# Substitutions in a nanobody modelled against a Pseudomonas type III secretion protein

The starting design is a 119-residue nanobody (VHH) that sits against a helix near the C-terminus of a Pseudomonas type III secretion protein. Nothing here is measured in a lab: the structures and the effect of every substitution are computed predictions.

Target sequence, possibly one domain of the protein: MSLSELETLRRLRRHRADRAERALREAKRHQRALQAHIEQAEDALEQTRQQEARQSAQLLSEHQGQVVSVCMLKSWTAKEHTLSADTRREEDRLQGLNGQKETHVIEVERAQKQVSQCLRQVEKLQELSALLTQEVL

Starting nanobody: QVQLQESGGGLVQAGGSLRLSCAASGSTFGIRAMGWYRQAPGKEREFVAAIHDDGETFYRDSVKGRFTISRDNAKNTVYLQMNSLKPEDTAVYYCAALARRGSGYIKYWGQGTQVTVSS

Folding the sequences together gives this model.
Amino acid sequence: MSLSELETLRRLRRHRADRAERALREAKRHQRALQAHIEQAEDALEQTRQQEARQSAQLLSEHQGQVVSVCMLKSWTAKEHTLSADTRREEDRLQGLNGQKETHVIEVERAQKQVSQCLRQVEKLQELSALLTQEVL
Amino acid sequence: QVQLQESGGGLVQAGGSLRLSCAASGSTFGIRAMGWYRQAPGKEREFVAAIHDDGETFYRDSVKGRFTISRDNAKNTVYLQMNSLKPEDTAVYYCAALARRGSGYIKYWGQGTQVTVSS
Repeated sequence: MSLSELETLRRLRRHRADRAERALREAKRHQRALQAHIEQAEDALEQTRQQEARQSAQLLSEHQGQVVSVCMLKSWTAKEHTLSADTRREEDRLQGLNGQKETHVIEVERAQKQVSQCLRQVEKLQELSALLTQEVL
Repeated sequence: QVQLQESGGGLVQAGGSLRLSCAASGSTFGIRAMGWYRQAPGKEREFVAAIHDDGETFYRDSVKGRFTISRDNAKNTVYLQMNSLKPEDTAVYYCAALARRGSGYIKYWGQGTQVTVSS
């Protein structure tokens, strides 16, 4: 490998390091956006649970002390099922987002390791270049 | 202070082989790379081969495929196996080491060993 080839390789390794750093910044930006979505979904779930509790209590109060027909019981059961289904949907949405977060933690770690590896390769060439020349860096 | 001791030079016929050794002693902590230069009479000193402490190697194009640099980190010793020697390989061969000292680097040189390739 000639000195001109060494300089070409230094530029190539610097370019790879720059791309790796950009990819890491993009991965971290996506992770922050996903965390914001998780927080919004947590708030939505809390509001849905409060609504379910309030509406279930209202349904109980409306029928307290009354003789309940088969039609009324079926209607009450259907409304309770709808409320529970709404809460379950919000729980499932949050579970899905947390799963995506776990995947993105791995991707951020991979991107960080790539940056470290690229920077070490740049440093090695700088050290070999210092050895190969009479100049002291 | 790092001292570099070269050995293994001599006279050899074209097509022959020699193995140079360079042992580093003294304050050898922080040696990051070692290598070989050569200087023929009337010419500038030129790079031949280098090896980083993780084993990555670099060669001058004219010796690539004929010369092999290797190292023994436990002994702080670098070797140059020179095969298929040519008269144009005739030179004094110098060992060099790059050591990290604080935030900077210091380069150390050996005294050289003569290699002569006869036709």

Numbering runs sequentially along each chain and follows no antibody scheme. One stretch of the target helix is charged: its E123 pairs with binder R100, its K124 with binder D54 and E56, and its E127 with binder R32. Further along, target L128, L131 and L132 form a nonpolar surface covered by binder residues including Y37, F47, F58 and L98. The nanobody also reaches the target's N-terminus. This design is the first running best.

## Trial 1

Q: Binder Y59 in CDR2 shares a backbone-to-backbone hydrogen bond with target M1. What does Y59V do?

A: Predicted binding is about the same, and the substitution is not kept. V59 makes the same bond, which probably explains the tolerance, since no side-chain atom takes part.

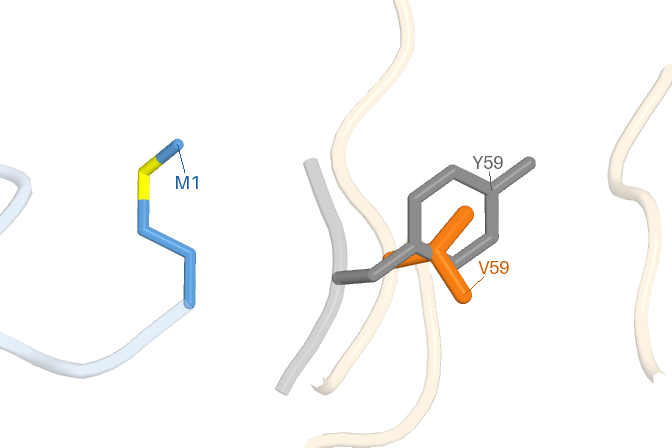
Y59V beside target M1, with the old side chain in gray, the new one in orange and the target in blue. These views use one predicted model apiece and draw its polar contacts as dashes; a bond that most other predictions lack is treated as absent in the text.

## Trial 2

Q: Binder R32 in CDR1 rests on target E127 and forms a salt bridge with it, while A96 in CDR3 grazes target L131. How does R32I+A96S fare?

A: The calculation disfavors the pair, so it is dropped. The variant cannot be placed reliably on the target. Losing the salt bridge may contribute, but neither substitution can be singled out.

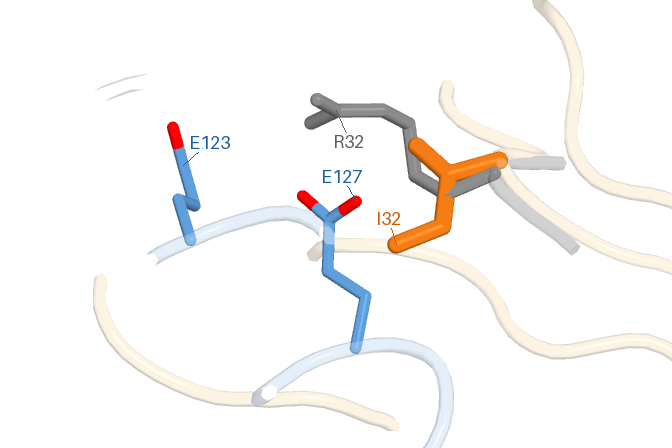
R32I with target E123 and E127.

## Trial 3

Q: Binder D54 in CDR2 lies against target K124 in a salt bridge, and L98 in CDR3 contacts target E127, A130 and L131. What follows from D54V+L98R?

A: It is predicted to weaken binding, and the running best stands. No dependable binding geometry emerges. Valine cannot pair with lysine's charge, and arginine brings a charge to a largely nonpolar spot, so either could be responsible.

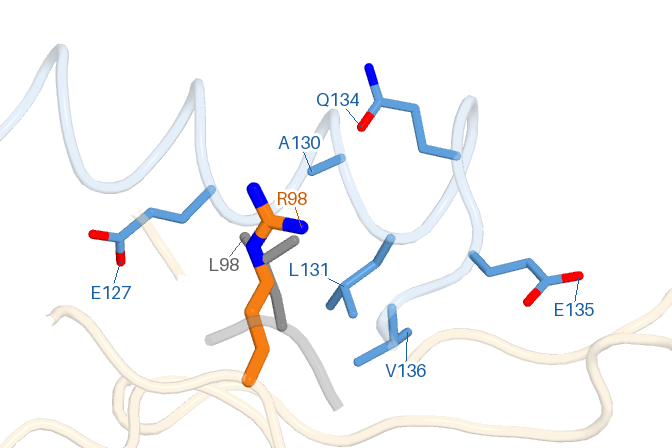
L98R with target E127, A130, L131 and Q134 to V136.

## Trial 4

Q: Binder H52 in CDR2 touches target K124 and L128 and hydrogen-bonds to E127, while binder L98 meets E127, A130 and L131. What about H52T+L98R?

A: This pair is disfavored by the calculation and set aside. Its contacts are too uncertain to describe. Threonine may be too short to fill histidine's place, though the arginine could equally account for the result.

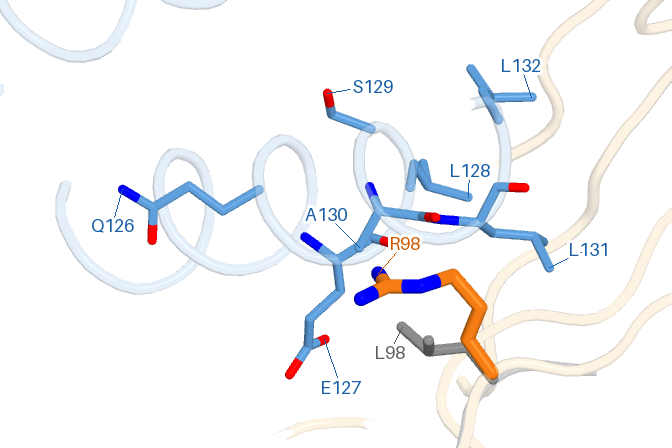
L98R laid onto the earlier design's pose, with target Q126 to L132.

## Trial 5

Q: D54Y alone puts an aromatic ring in place of the binder aspartate that pairs with target K124. What is the effect?

A: Binding is predicted to weaken, so D54 stays. The variant has no trustworthy placement, but here the cost belongs to a single position. A small acid likely suits the neighboring lysine better than a bulky, neutral ring.

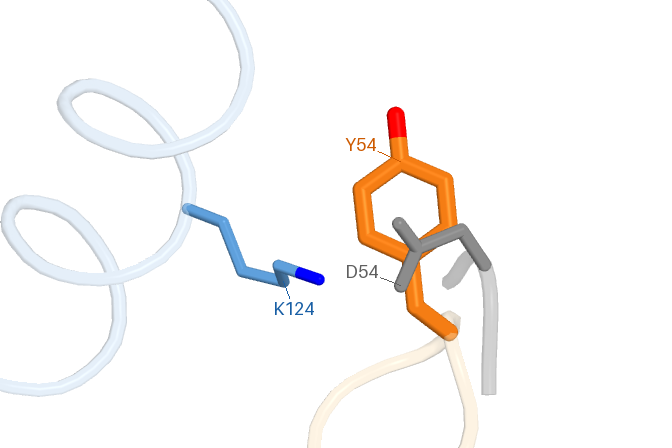
D54Y with target K124.

## Trial 6

Q: Binder R32 and D54 form salt bridges with target E127 and K124, respectively. How does R32I+D54N compare with the running best?

A: The calculation disfavors it, and neither substitution is kept. Where the nanobody would sit is unclear. Asparagine preserves aspartate's size without its charge, so lost charge pairing is a plausible cause, at either position or both.

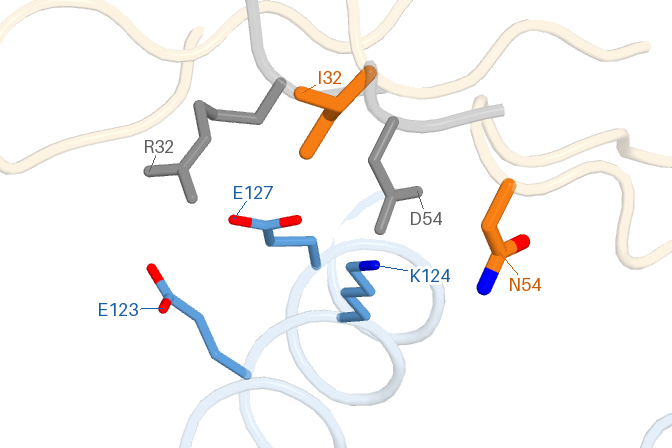
R32I+D54N with target E123, K124 and E127.

## Trial 7

Q: Binder A33 in CDR1 brushes target L128 and L131, and binder L98 lies against E127, A130 and L131. What does A33S+L98R do?

A: Weaker binding is predicted, leaving the starting design as the running best. The modelled complex is again unreliable. All three pairs containing L98R are disfavored, which suggests that arginine fits poorly beside target A130 and L131, although none isolates it.

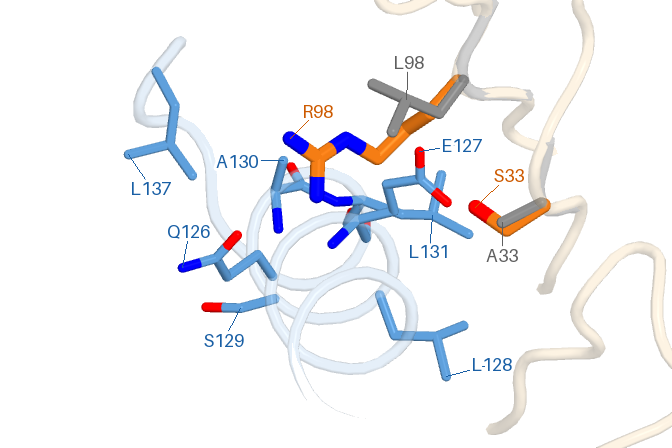
A33S+L98R laid onto the earlier design's pose, with target Q126 to L131 and L137.

## Trial 8

Q: Binder K107 in CDR3 touches target L131 and hydrogen-bonds to the backbone of A130, L131 and T133. What happens with K107F?

A: It is predicted to strengthen binding and becomes the running best. F107 lies against target A130 and L131 and the loop beyond the helix, at Q134, E135 and V136.

The nanobody also shifts. Binder Y37 trades its contacts with target L132 for packing against Q134, binder R45 hydrogen-bonds to Q134, and binder Y105 reaches V136. Binder D54 loses its packing against target K124. The ring's broader contact and the newly engaged loop apparently outweigh the lost hydrogen bonds.

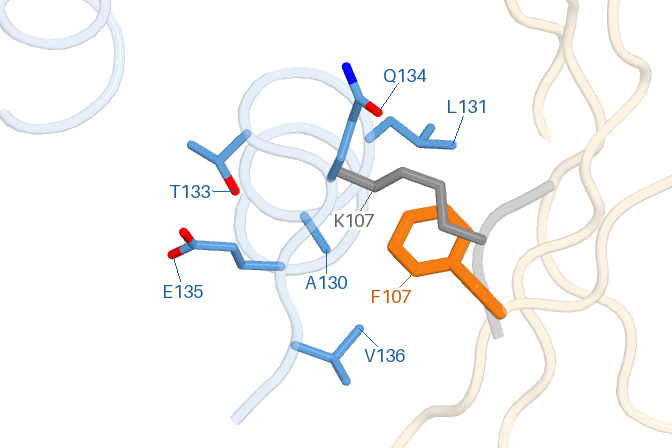
K107F with target A130, L131 and T133 to V136.

## Trial 9

Q: In the running best, binder D53 in CDR2 has no consistent contact with the target. What does D53Q change?

A: The calculation finds little difference, and D53 is retained. Q53 also lacks a lasting partner, which probably explains the result. Binder Y105 gains a hydrogen bond to target E123, without evident benefit.

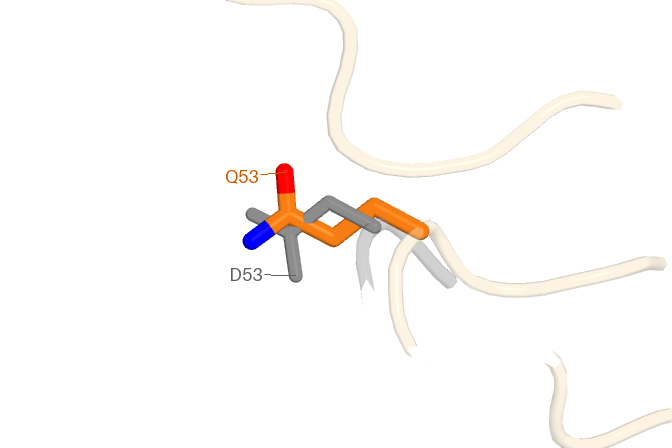
D53Q, with no target residue near enough to draw.

## Trial 10

Q: Binder Y105 in CDR3 hydrogen-bonds to target E127 and presses against both E127 and V136. How does Y105S fare?

A: It is strongly disfavored by the calculation, so Y105 stays. No reliable arrangement of the complex is found. Serine keeps a hydroxyl but probably lacks the reach and surface to span the target's helix and loop.

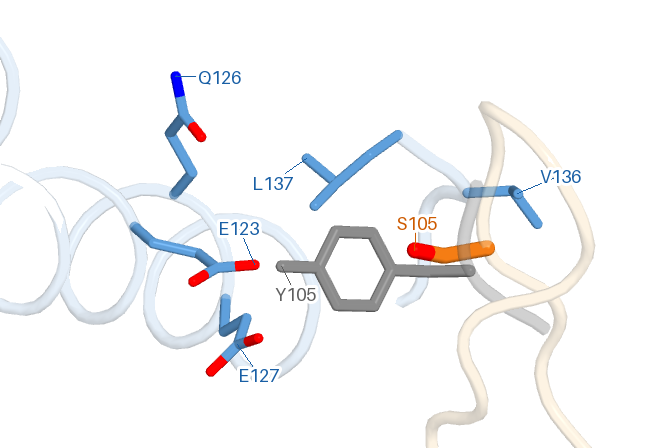
Y105S with target E123, Q126, E127, V136 and L137.

## Trial 11

Q: Binder R100 in CDR3 forms a salt bridge with target E123, while binder F107 covers A130, L131 and Q134 to V136. What comes of R100Y+F107R?

A: Binding is predicted to weaken greatly, and the pair is discarded. The new contacts cannot be read with confidence. One substitution removes a charge pair and the other replaces a well-packed ring with a charged chain; either or both may matter.

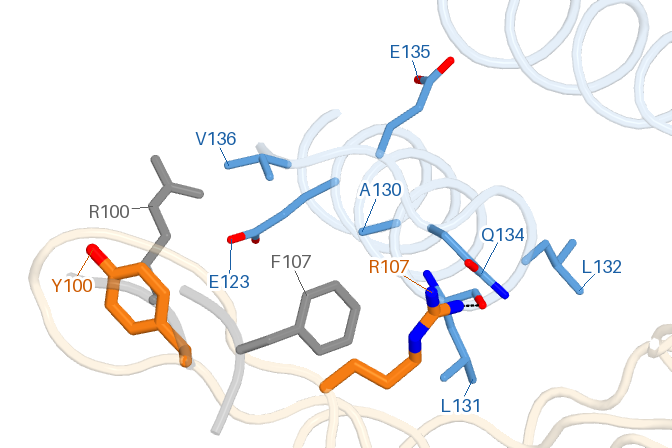
R100Y+F107R with target E123, A130 to L132 and Q134 to V136.

## Trial 12

Q: Binder F29 in CDR1 makes no regular target contact, while binder H52 touches target K124 and hydrogen-bonds to E127. What does F29S+H52F do?

A: The calculation strongly favors it, and both substitutions join K107F in the running best. F52 contacts target K124, E127, L128 and L131, whereas S29 has no stable partner on the target.

Binder F47 now meets target L131, and binder D54 regains its packing against K124 and hydrogen-bonds to Q121. Binder A33 loses contact with L131, and L98 with target A130. A nonpolar ring reaching the target's leucines is the likeliest explanation, but an indirect contribution from F29S cannot be excluded.

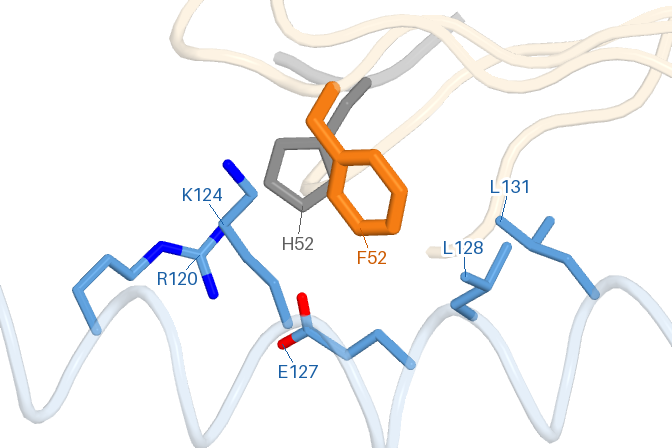
H52F with target R120, K124, E127, L128 and L131.

## Trial 13

Q: Binder D53 now forms a salt bridge with target R120, and binder D54 engages both Q121 and K124. What is the result of D53W+D54L?

A: Much weaker binding is predicted, so both aspartates remain. W53 finds no steady partner, and L54 only rests against target R120. Binder E56 loses its salt bridge to target R13, and binder R45 its hydrogen bonds to Q134. New packing appears on target A130 and L132, but it seems a poor exchange for acids facing a basic patch.

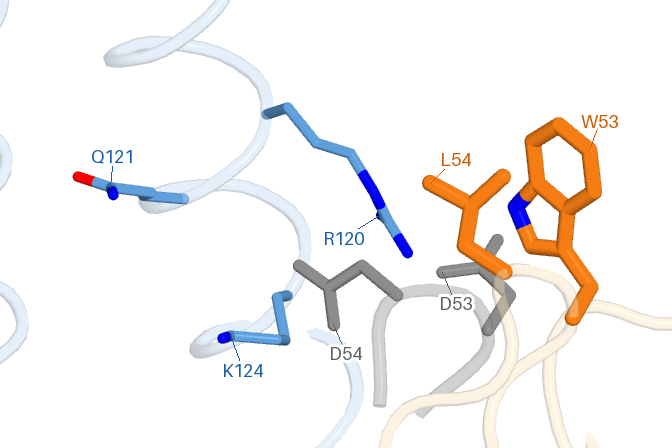
D53W+D54L with target R120, Q121 and K124.

## Trial 14

Q: Binder R32 forms salt bridges with target E123 and E127, leans on the latter, and sits near the like-charged target R120. How does R32T compare?

A: Predicted binding is essentially unchanged, and the running best keeps R32. T32 still touches E127 and hydrogen-bonds to it. That bond, together with less repulsion from R120, may offset the lost salt bridges. A positive charge therefore looks dispensable here in this design.

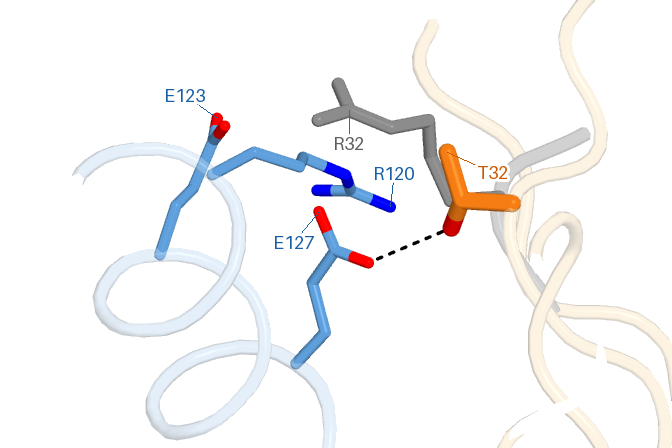
R32T with target R120, E123 and E127.

## Trial 15

Q: Binder E56 in CDR2 forms salt bridges with target R13 and K124 and lies along the lysine. What does E56Y do?

A: It is predicted to weaken binding and is not carried forward. Y56 only skims K124. Binder D54 loses its hydrogen bond to Q121 and its packing against K124, and binder F47 leaves L131, although binder F58 gains L132. Glutamate probably suits this site because one negative charge serves two basic residues.

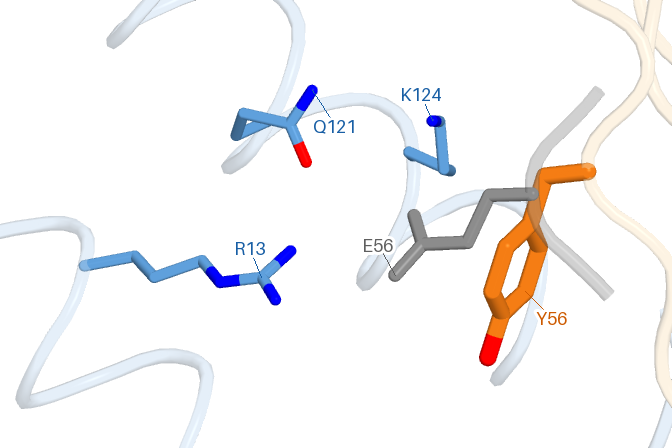
E56Y with target R13, Q121 and K124.

## Trial 16

Q: Binder F52 contacts target K124, E127, L128 and L131, and binder F107 covers A130, L131 and Q134 to V136. What happens with F52L+F107K?

A: The pair is heavily disfavored by the calculation, and the running best holds. L52 touches only K124. K107 recovers its original backbone hydrogen bonds and still touches L131, but does not cover Q134 to V136.

Binder Y37 loses its packing against target Q134, R45 loses a hydrogen bond to it, and F47 leaves L131, while binder A33 and L98 regain earlier contacts. Reduced coverage by the two replaced side chains is the likely cause, though their shares cannot be separated.

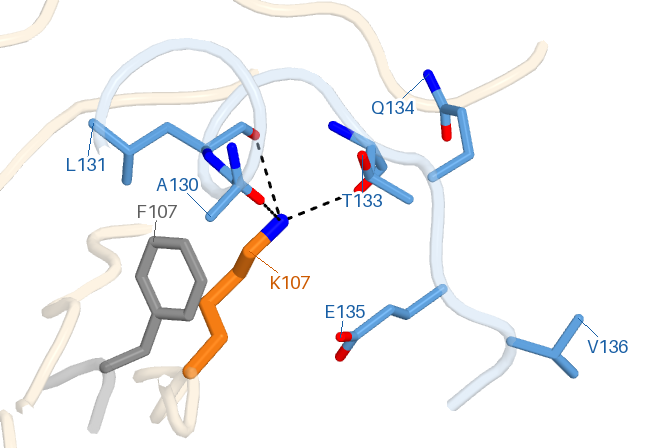
F107K with target A130, L131 and T133 to V136.

## The final design

The overall best is the design from trial 12, carrying F29S+H52F+K107F. The calculation strongly favors it over the start. Its predicted interface is moderately confident, and whether it really binds is unknown.

Final nanobody: QVQLQESGGGLVQAGGSLRLSCAASGSTSGIRAMGWYRQAPGKEREFVAAIFDDGETFYRDSVKGRFTISRDNAKNTVYLQMNSLKPEDTAVYYCAALARRGSGYIFYWGQGTQVTVSS

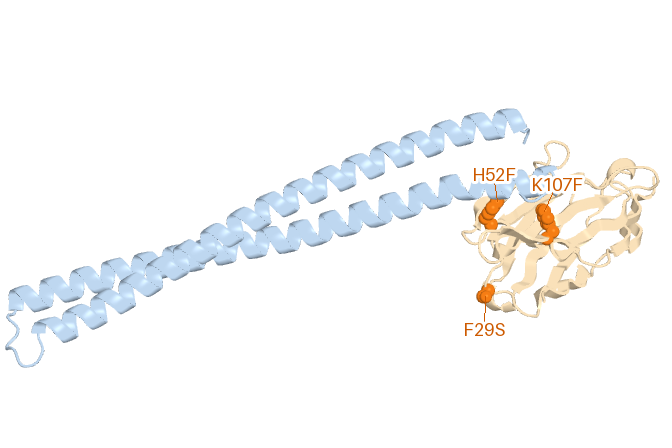
The whole final complex, with the target in pale blue, the binder in pale orange and the side chains that differ from the start as orange spheres.

## What this target wants from a binder

The predictions favor aromatic side chains over the end of the target helix and the loop after it. Binder F52 reaches target L128 and L131, Y105 spans E127 and V136, and F107 covers A130, L131 and the loop. Single substitutions support Y105 and F107, while the evidence for F52 comes from pairs. Binder Y37, R45, F47, F58 and L98 complete this surface, though only L98 is varied in the trials.

The predictions also favor acids in CDR2, with binder D54 and E56 facing the basic patch around target K124 and R13. The case for binder D53, opposite target R120, is less clear. Binder R100 pairs with target E123 but is never changed alone. Binder position 32 accepts arginine or threonine, both polar partners for target E127, and position 59 tolerates valine in the starting design.

The changes to avoid, by these predictions, are replacing the acids at binder positions 54 and 56 with neutral side chains, shrinking Y105, giving up the rings at 52 and 107, and probably placing arginine at 98.